Changing an antibody's side chains against an IS4 family transposase

The target is an IS4 family transposase from Streptomycetaceae, or possibly one domain of it: MRPRTPYPSDLSDARWELIRPTLETWRRDRAGIRRPTHDLRVLMDAILYVDRTGIPWRYLPHDFPPWQSVYGYFAHWQTDGVLDRLTGLLGSREPSHGPSHSKR

The starting antibody Fv, with heavy and light chains each numbered sequentially, is: VH: EVQLVQSGAEVKKPGDSLKISCKGSGYSFTDSRIGWVRQKPGKGLEWMGIIYPDTSVARYSPSSLGQVSISVDKSISTAYLQWSSLKASDTAMYYCARAWKGGIFRPLEDVLDYWGQGTLVTVSS VL: QSVLTQPPSVSAAPGQKVTISCSGSNSNIGFFRVSWYQQLPETAPKLLIYENNKRPSGIPDRFSGSKSGTSATLGITGLQTGDEADYYCGTGDRSIELGVFGTGTKVTVL

Folding the sequences together gives this model.
Amino acid sequence: MRPRTPYPSDLSDARWELIRPTLETWRRDRAGIRRPTHDLRVLMDAILYVDRTGIPWRYLPHDFPPWQSVYGYFAHWQTDGVLDRLTGLLGSREPSHGPSHSKR
Amino acid sequence: EVQLVQSGAEVKKPGDSLKISCKGSGYSFTDSRIGWVRQKPGKGLEWMGIIYPDTSVARYSPSSLGQVSISVDKSISTAYLQWSSLKASDTAMYYCARAWKGGIFRPLEDVLDYWGQGTLVTVSS
Amino acid sequence: QSVLTQPPSVSAAPGQKVTISCSGSNSNIGFFRVSWYQQLPETAPKLLIYENNKRPSGIPDRFSGSKSGTSATLGITGLQTGDEADYYCGTGDRSIELGVFGTGTKVTVL
């Protein structure tokens, strides 16, 4: 397996440490999964790459895990509420970024 | 305050080319996506596509793919919608809107929180 | 082809309540959060509800949203003549990797 070259969208070590316990707890709660087929941090970096760049999932660069696997984890994490929890841990994109339709 | 200002109404003939614009202000232009929405006369809203200004990556609805081009010039905070050859069926109001979402792990969860005033395009023979 | 189905119209007297349904599938409403847009006559749409049931600043609490399974609902209580408009639901869609809108509902105040 080739080492992956870092992307600007990749998690910093600090952000990874904030979310790692939540992801590892999710993994343990899914009984029988001691170690996923793919590194959880790499999966998160792939989701961030898609979110940041806007590419279709199937265009995910091949130095990430297969896009079908990445999408599968994304879908499970969305369904299980994990993605909402991670957003809270990293801090929402600021209170002032909530939708607004009128000026003061 | 966030504003999206679109270019003026256009009256065209079939076969004409056209490029309409949408200038954003009052926010960091590259931090949000820009969506384009079509509304044909008497009809509902229809997504045409979305562009990521920082990367210039655009995605298109199936009906828009190959029919129109979405682009951006981030140096002037402006997005564009462009036809090489207009058809009468392109007669519609065209809106741009800022796409926002509340978290970073949220592909396809865009919400259109600020809308341009619309550009009416009339294509008649 | 990915379209969310809404009733073409609903109506009620001032002060009454209307609800607007939005029916989709597992590829859209069943997976993504729902937003609602108000389009007053001859104006651009305006965001009314986001993330299923949240109101942007300036939207009164007589507008409410909910989602269950593959369907979503907009509620308007205390109906006013200024609420006469077209209303659209919206969400993401996995099959086309883009957003989709509902077919739209005209609200008429009797």

All structures and outcomes here are computed predictions that no experiment has verified.

Round 1 tries heavy K101R/light R33K, which is predicted to boost binding. In heavy CDR3, Arg101 keeps the lysine's salt bridge to target Asp51 and adds a hydrogen bond to that residue's backbone, a reach that suits arginine's broad guanidinium group. In light CDR1, Lys33 preserves the bridge to target Asp84. A few contacts fade elsewhere, and neither swap can be credited alone. Both enter the working design.

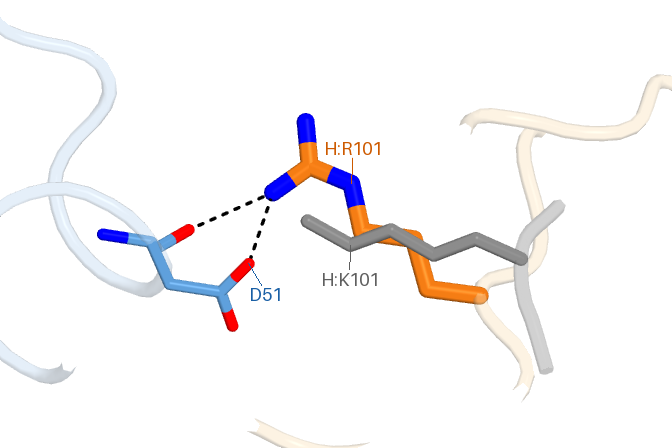
Heavy K101R beside target Asp51, with the old side chain gray, the new one orange and the target blue. These views use one predicted model apiece and draw its polar contacts as dashes; the text counts only contacts that most of the models share.

In round 2, heavy G103Y/Y114L is expected to give an inferior binder. Both positions lie in CDR3. Tyr103 rests against target Thr87, which the glycine only grazed, but Leu114 gives up the tyrosine's contact with target Ser96 and His97. Heavy Arg101 loses its new hydrogen bond, while heavy Arg33 gains a bridge to target Asp51. A bulky ring in place of glycine may disturb the loop. The working design stands.

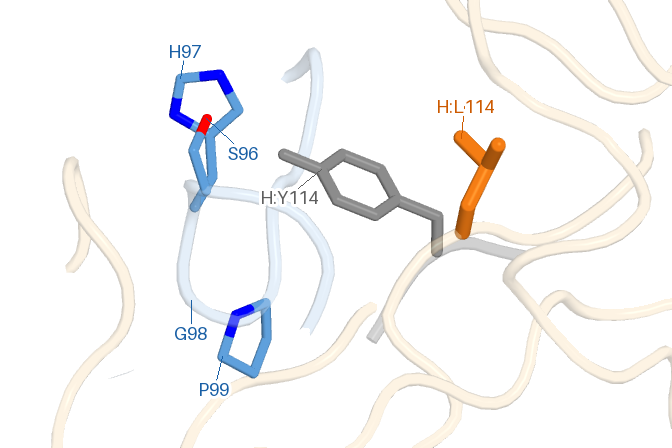
Heavy Y114L with target Ser96, His97, Gly98 and Pro99.

What heavy R59Y/G102A does to predicted binding in round 3 is reduce it sharply. Before the swaps, Arg59 in CDR2 hydrogen-bonds to the backbone of target Gly54, and Gly102 in CDR3 brushes target Thr87, Ser92 and Arg93. Afterward the antibody cannot be placed reliably on the target, so there are no trustworthy contacts to explain the drop. Neither swap is kept.

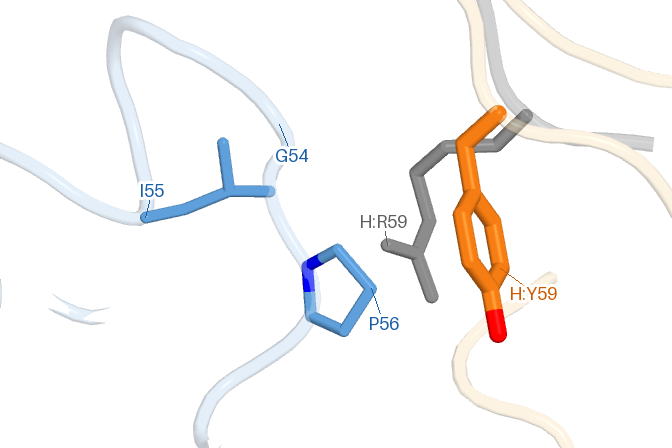
Heavy R59Y with target Gly54, Ile55 and Pro56.

Round 4's change, heavy W100Y, seems to hurt predicted binding. Trp100 in CDR3 lies along the target's Arg93, Glu94 and Pro95. Tyrosine touches the same loop residues and even adds a hydrogen bond to the Glu94 backbone, though heavy Val57 loses contact with target Gly54. The broader indole ring may cover this stretch better than a phenol can. Tryptophan stays.

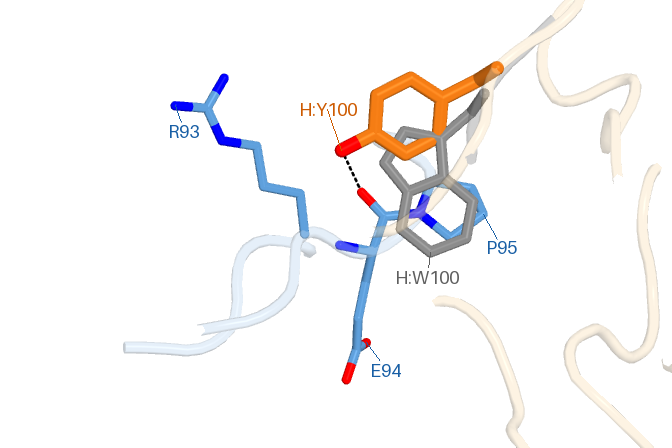
Heavy W100Y against target Arg93, Glu94 and Pro95.

In round 5, light R94M reduces modelled binding. Arg94 in light CDR3 only skims target Tyr71, whereas methionine settles against both Tyr71 and Trp57. With more contacts gained than lost elsewhere too, the contacts do not explain the result. Arginine's charge or hydrogen-bonding ability may matter here, and it is retained.

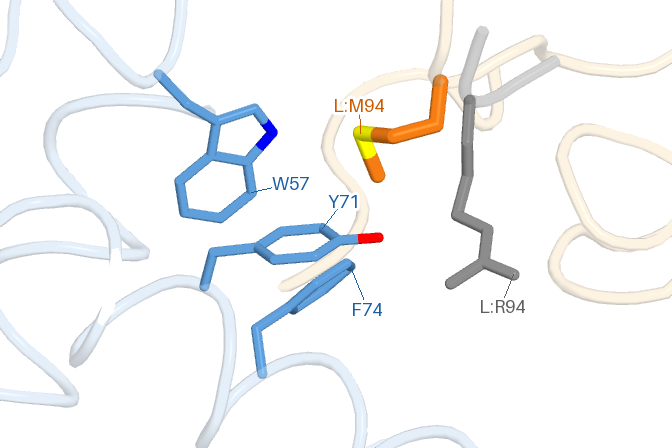
Light R94M near target Trp57, Tyr71 and Phe74.

With heavy W100N/light R94L installed in round 6, the design is predicted to be a far inferior binder. Small, polar Asn100 abandons the target's Arg93 to Pro95 stretch and hardly reaches His97. Light Leu94 leans on target Tyr71, much as methionine did, and heavy Arg101 loses its backbone hydrogen bond to target Asp51. Removing the large ring is a plausible cause, although the light swap may share the cost. Both are dropped.

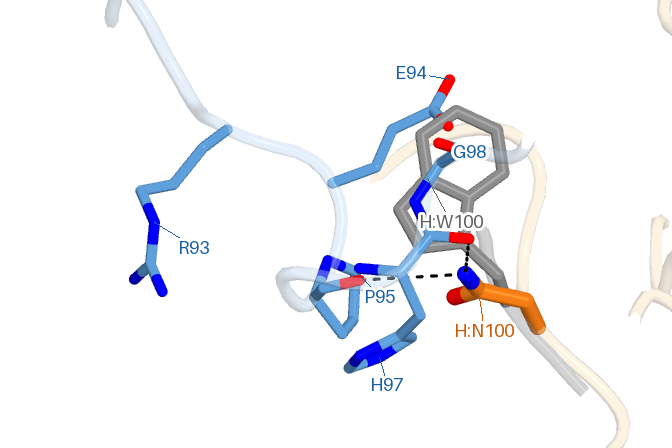
Heavy W100N with target Arg93, Glu94, Pro95 and His97.

Round 7 brings heavy P107D/Y114M, which lowers predicted binding. Pro107 in CDR3 nestles among target Ile47, Asp51, Trp57 and Phe74. Aspartate keeps only a faint contact with Asp51, and a negative charge probably sits poorly beside that acid and those hydrophobic side chains. Met114 still touches target Ser96, exchanging His97 for Gly98. The working design is unchanged.

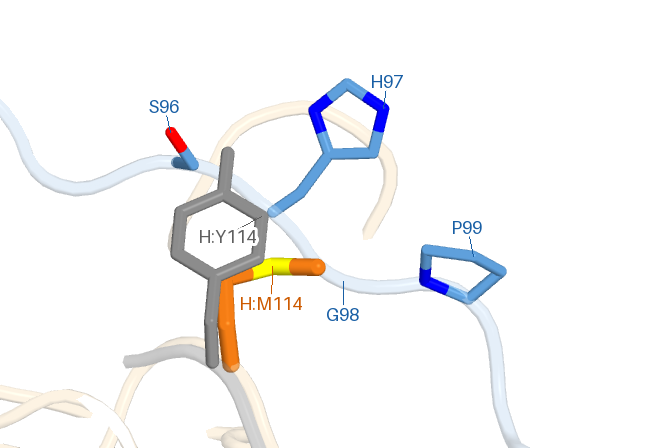
Heavy Y114M with target Ser96, His97, Gly98 and Pro99.

In round 8, heavy Y114F seems to do essentially nothing to predicted binding. Without the hydroxyl, the ring no longer holds its contact with target Ser96 and His97, while heavy Arg59 picks up a hydrogen bond to the backbone of target Ile55. The tyrosine's contacts appear dispensable, but with no gain from the swap it remains.

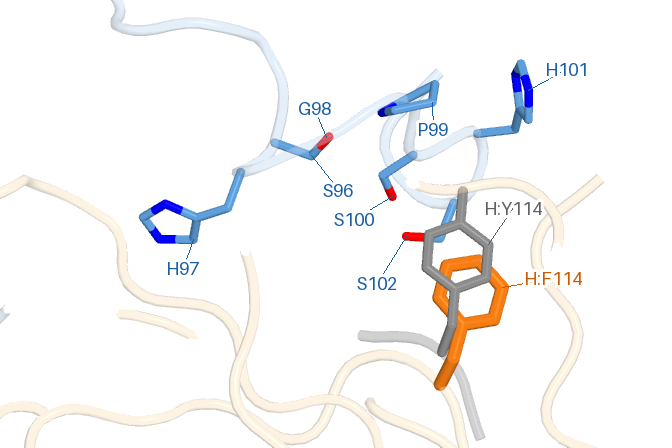
Heavy Y114F beside the target segment from Ser96 to Ser102.

Round 9 tests heavy G102A/R106M, which is computed to weaken binding. Ala102 forms a backbone-to-backbone hydrogen bond with target Arg93. Met106, also in CDR3, still lies against target Asp84 but cannot make the arginine's salt bridge. Leaving a neutral side chain against that carboxylate is a likely cost, though the alanine may contribute. Neither carries forward.

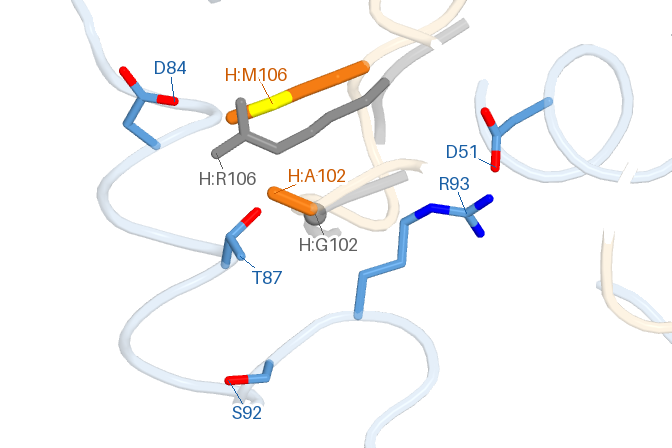
Heavy G102A/R106M with target Asp84, Thr87, Ser92 and Arg93.

With heavy W100Y/light L98G in round 10, the binder is again expected to be inferior. Tyr100 follows target Arg93 to Pro95, this time hydrogen-bonding to the Arg93 backbone. Position 98 in light CDR3 has no lasting contact with the target as either leucine or glycine. The result agrees with round 4, where the tyrosine alone is enough to set the design back, and the pair is discarded.

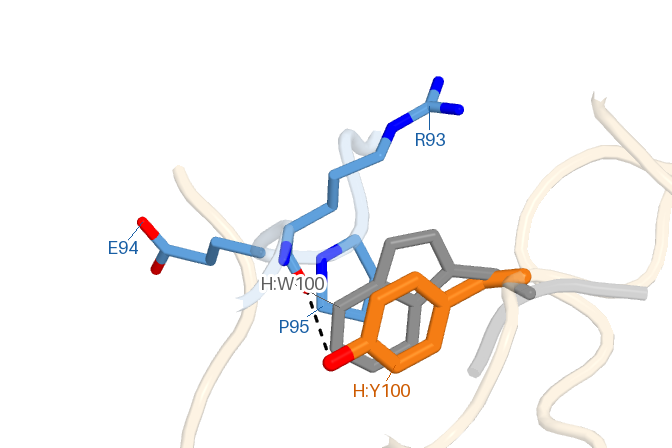
Heavy W100Y alongside target Arg93, Glu94 and Pro95.

The effect of heavy G102N/F105R in round 11 is to reduce modelled binding. Asn102, like glycine, only grazes the target. Phe105 in CDR3, however, fills a hydrophobic patch formed by target Met44, Leu48, Leu83, Leu86 and Leu90, and arginine forfeits all of it for a glancing contact with Asp51. Uncovering those helical side chains is the likeliest explanation. The working design keeps its glycine and phenylalanine.

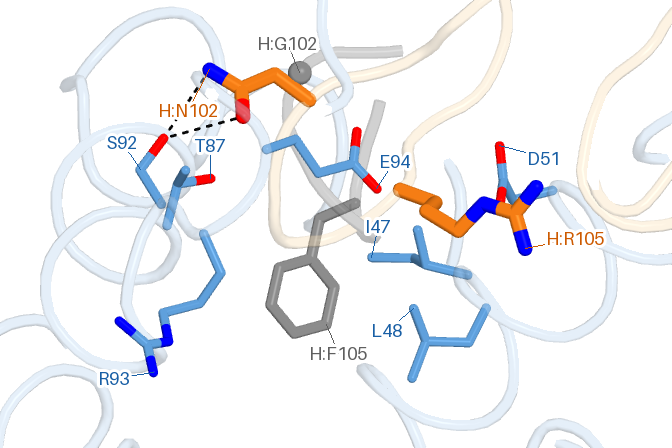
Heavy G102N/F105R with target Ile47, Leu48, Asp51, Thr87 and Ser92.

Round 12's heavy Y114W seems to leave predicted binding about where it was. The tyrosine's contact with target Ser96 and His97 dwindles to a light touch on His97. Together with round 8, this suggests that the position accepts different aromatic rings without depending on these contacts. Tyr114 stays.

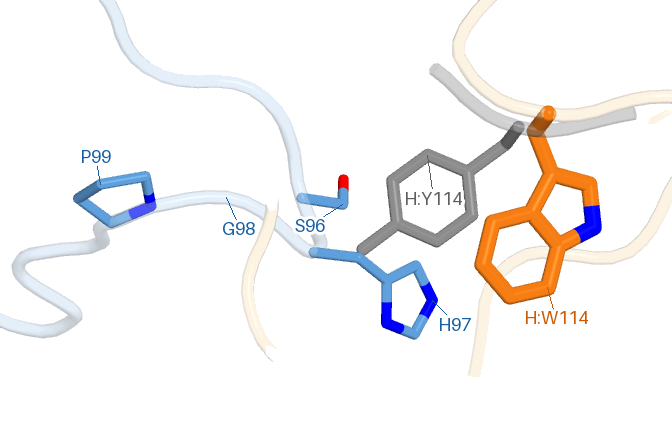
Heavy Y114W near target Ser96, His97, Gly98 and Pro99.

In round 13, heavy P107I boosts predicted binding. Isoleucine keeps the proline's contacts with target Asp51, Trp57 and Phe74, though not Ile47. Heavy Arg59 gains a hydrogen bond to the backbone of target Ile55, and heavy Arg101 loses its own to the Asp51 backbone. These exchanges do not clearly explain the gain, but a branched hydrophobic side chain may fit the aromatic surface better, consistent with the aspartate's poor showing in round 7. Ile107 joins the working design.

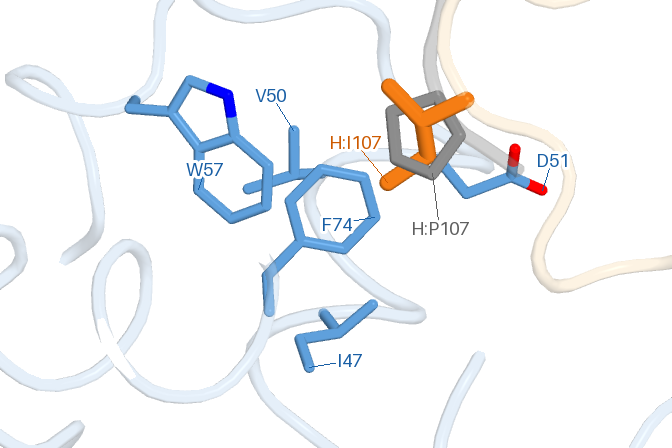
Heavy P107I among target Ile47, Val50, Asp51, Trp57 and Phe74.

With heavy W100Y/G103A installed in round 14, the prediction is an inferior binder. Ala103 makes firmer contact with target Thr87 than glycine does, and heavy Arg33 gains a salt bridge and a hydrogen bond to target Asp51. Tyr100, however, now loses its hold on the target altogether. Once more the smaller ring seems a poor substitute for tryptophan, and both swaps are set aside.

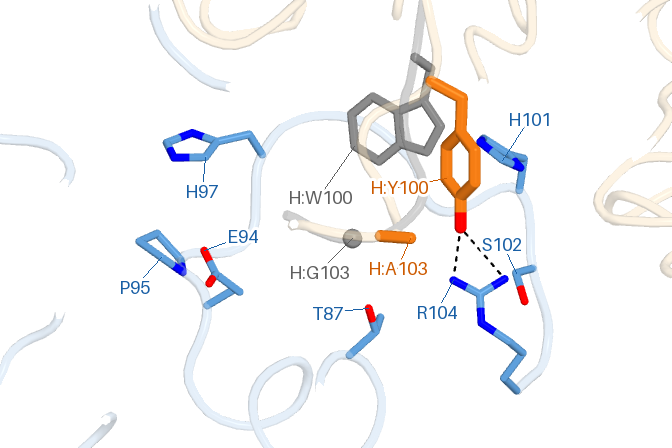
Heavy W100Y/G103A with target Thr87, Glu94, Pro95 and His97.

What heavy R59V/R98T does to computed binding in round 15 is reduce it greatly. Val59 cannot replace the arginine's hydrogen bonds to the backbone of target Gly54 and Ile55. Position 98, at the base of CDR3, has only slight target contact before or after. Elsewhere, heavy Arg101, Arg106 and Glu109 lose their polar links to target Asp51, Asp84 and Gln78, respectively. This suggests a shift of CDR3 for which a few new contacts fail to compensate. Both arginines stay.

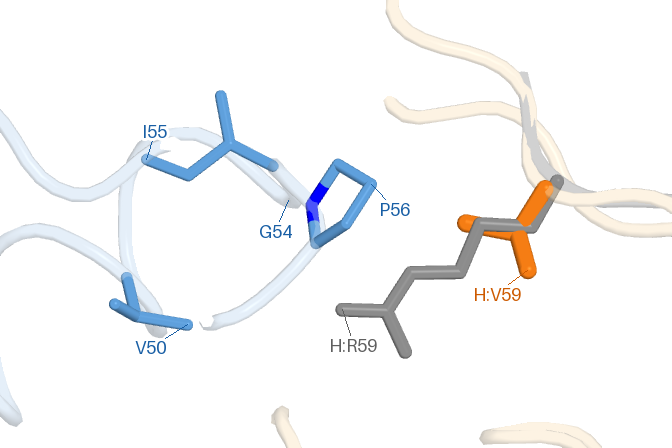
Heavy R59V with target Val50, Gly54, Ile55 and Pro56.

Round 16's change, heavy S28I/R59Q, seems to hurt modelled binding. Position 28 in CDR1 stays clear of the target either way. Gln59 keeps the hydrogen bond to the backbone of target Gly54 but misses Ile55. Arginine's length and extra donors may suit this loop best, although position 59 is never changed alone. The working design stands.

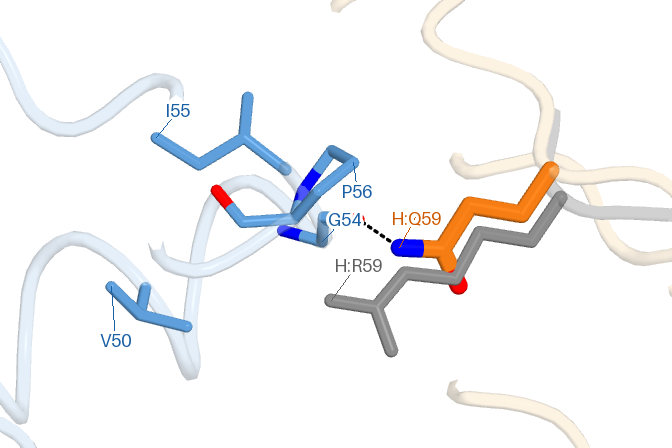
Heavy R59Q beside target Val50, Gly54, Ile55 and Pro56.

In round 17, heavy E109R/light E97V sharply reduces predicted binding. Arg109 in heavy CDR3 trades the glutamate's hydrogen bond with target Gln78 for a salt bridge to Asp84. Val97 in light CDR3 loses a faint contact with target Pro56 and Trp57. Farther off, heavy Asp54 loses its bridge to target Arg52, and heavy Ile104 leaves target Leu48. Since heavy Arg106 and light Lys33 already serve Asp84, another positive charge may crowd the site and shift the antibody. Neither swap is kept.

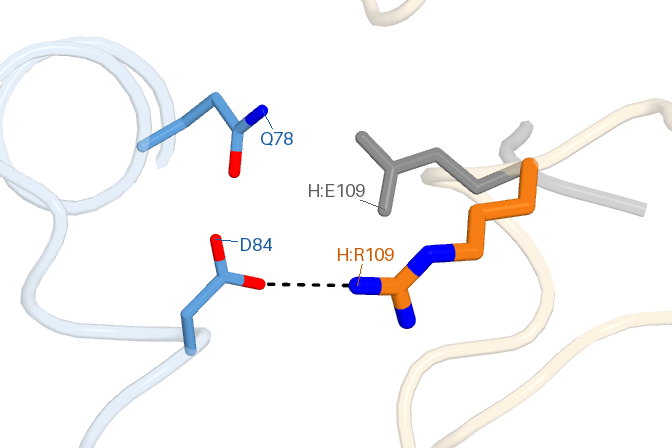
Heavy E109R with target Gln78 and Asp84.

With heavy I104Y/light Y50W installed in round 18, the design is expected to prove a superior binder. Tyr104 in CDR3 keeps the isoleucine's contacts with target Leu48 and Leu90, extends to Arg15 and Arg93, and hydrogen-bonds through its backbone to Thr87. A ring with a polar tip plausibly suits this boundary between leucines and arginines. In the light framework, Trp50 lies against target Pro99, where tyrosine met Pro95. Heavy Arg101 and Phe105 also gain backbone hydrogen bonds, to target Glu94 and Asp51 respectively. The two swaps share the credit, and both are kept.

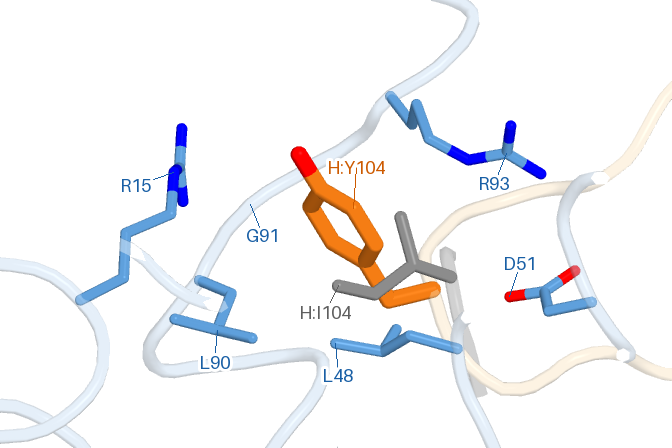
Heavy I104Y with target Arg15, Leu48, Leu90 and Arg93.

The best design overall carries heavy K101R/I104Y/P107I and light R33K/Y50W. It is predicted to bind far better than the starting antibody, with moderate confidence in the modelled interface: VH: EVQLVQSGAEVKKPGDSLKISCKGSGYSFTDSRIGWVRQKPGKGLEWMGIIYPDTSVARYSPSSLGQVSISVDKSISTAYLQWSSLKASDTAMYYCARAWRGGYFRILEDVLDYWGQGTLVTVSS VL: QSVLTQPPSVSAAPGQKVTISCSGSNSNIGFFKVSWYQQLPETAPKLLIWENNKRPSGIPDRFSGSKSGTSATLGITGLQTGDEADYYCGTGDRSIELGVFGTGTKVTVL

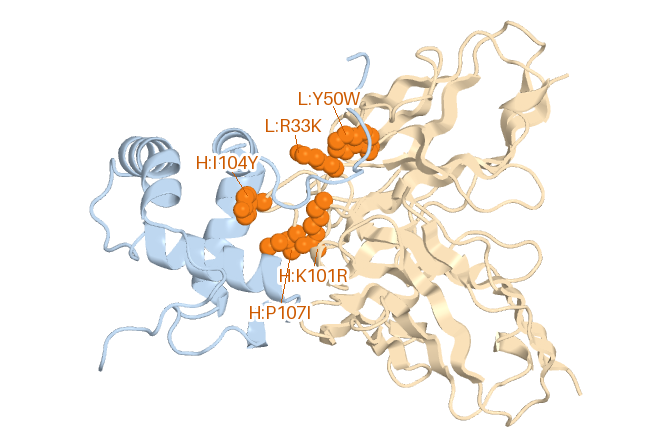
The final complex, with the target pale blue, the antibody pale orange and the changed side chains as orange spheres.

For this target, the predictions favor a heavy CDR3 that lays hydrophobic side chains across the helices. Heavy Phe105 covers the patch of target Met44 and its neighboring leucines, heavy Tyr104 takes the patch's edge, and heavy Ile107 meets target Trp57 and Phe74. Light Phe31 adds cover over target Phe74, Ala75 and Gln78. Along the target loop from Glu94 to Pro99, the favored partners are large rings, notably heavy Trp100, with light Trp50 alongside. Heavy position 114 is more forgiving and accepts tyrosine, phenylalanine or tryptophan.

Around that core, the predictions favor matched polar partners: heavy Arg101 for target Asp51, heavy Arg106 and light Lys33 for target Asp84, heavy Asp54 for target Arg52, and heavy Glu109 for target Gln78. Arginine is also preferred at heavy 59, beside the target's Gly54 to Pro56 loop, and at light 94, which hydrogen-bonds to target Tyr71 in the final model.

The predictions argue against a smaller side chain at heavy 100 or a hydrophobic one at light 94. On the less direct evidence of paired swaps, they also discourage charges at heavy 105 and 107, reversing the charge at heavy 109, removing the arginines at heavy 59 and 106, and replacing the glycines at heavy 102 and 103.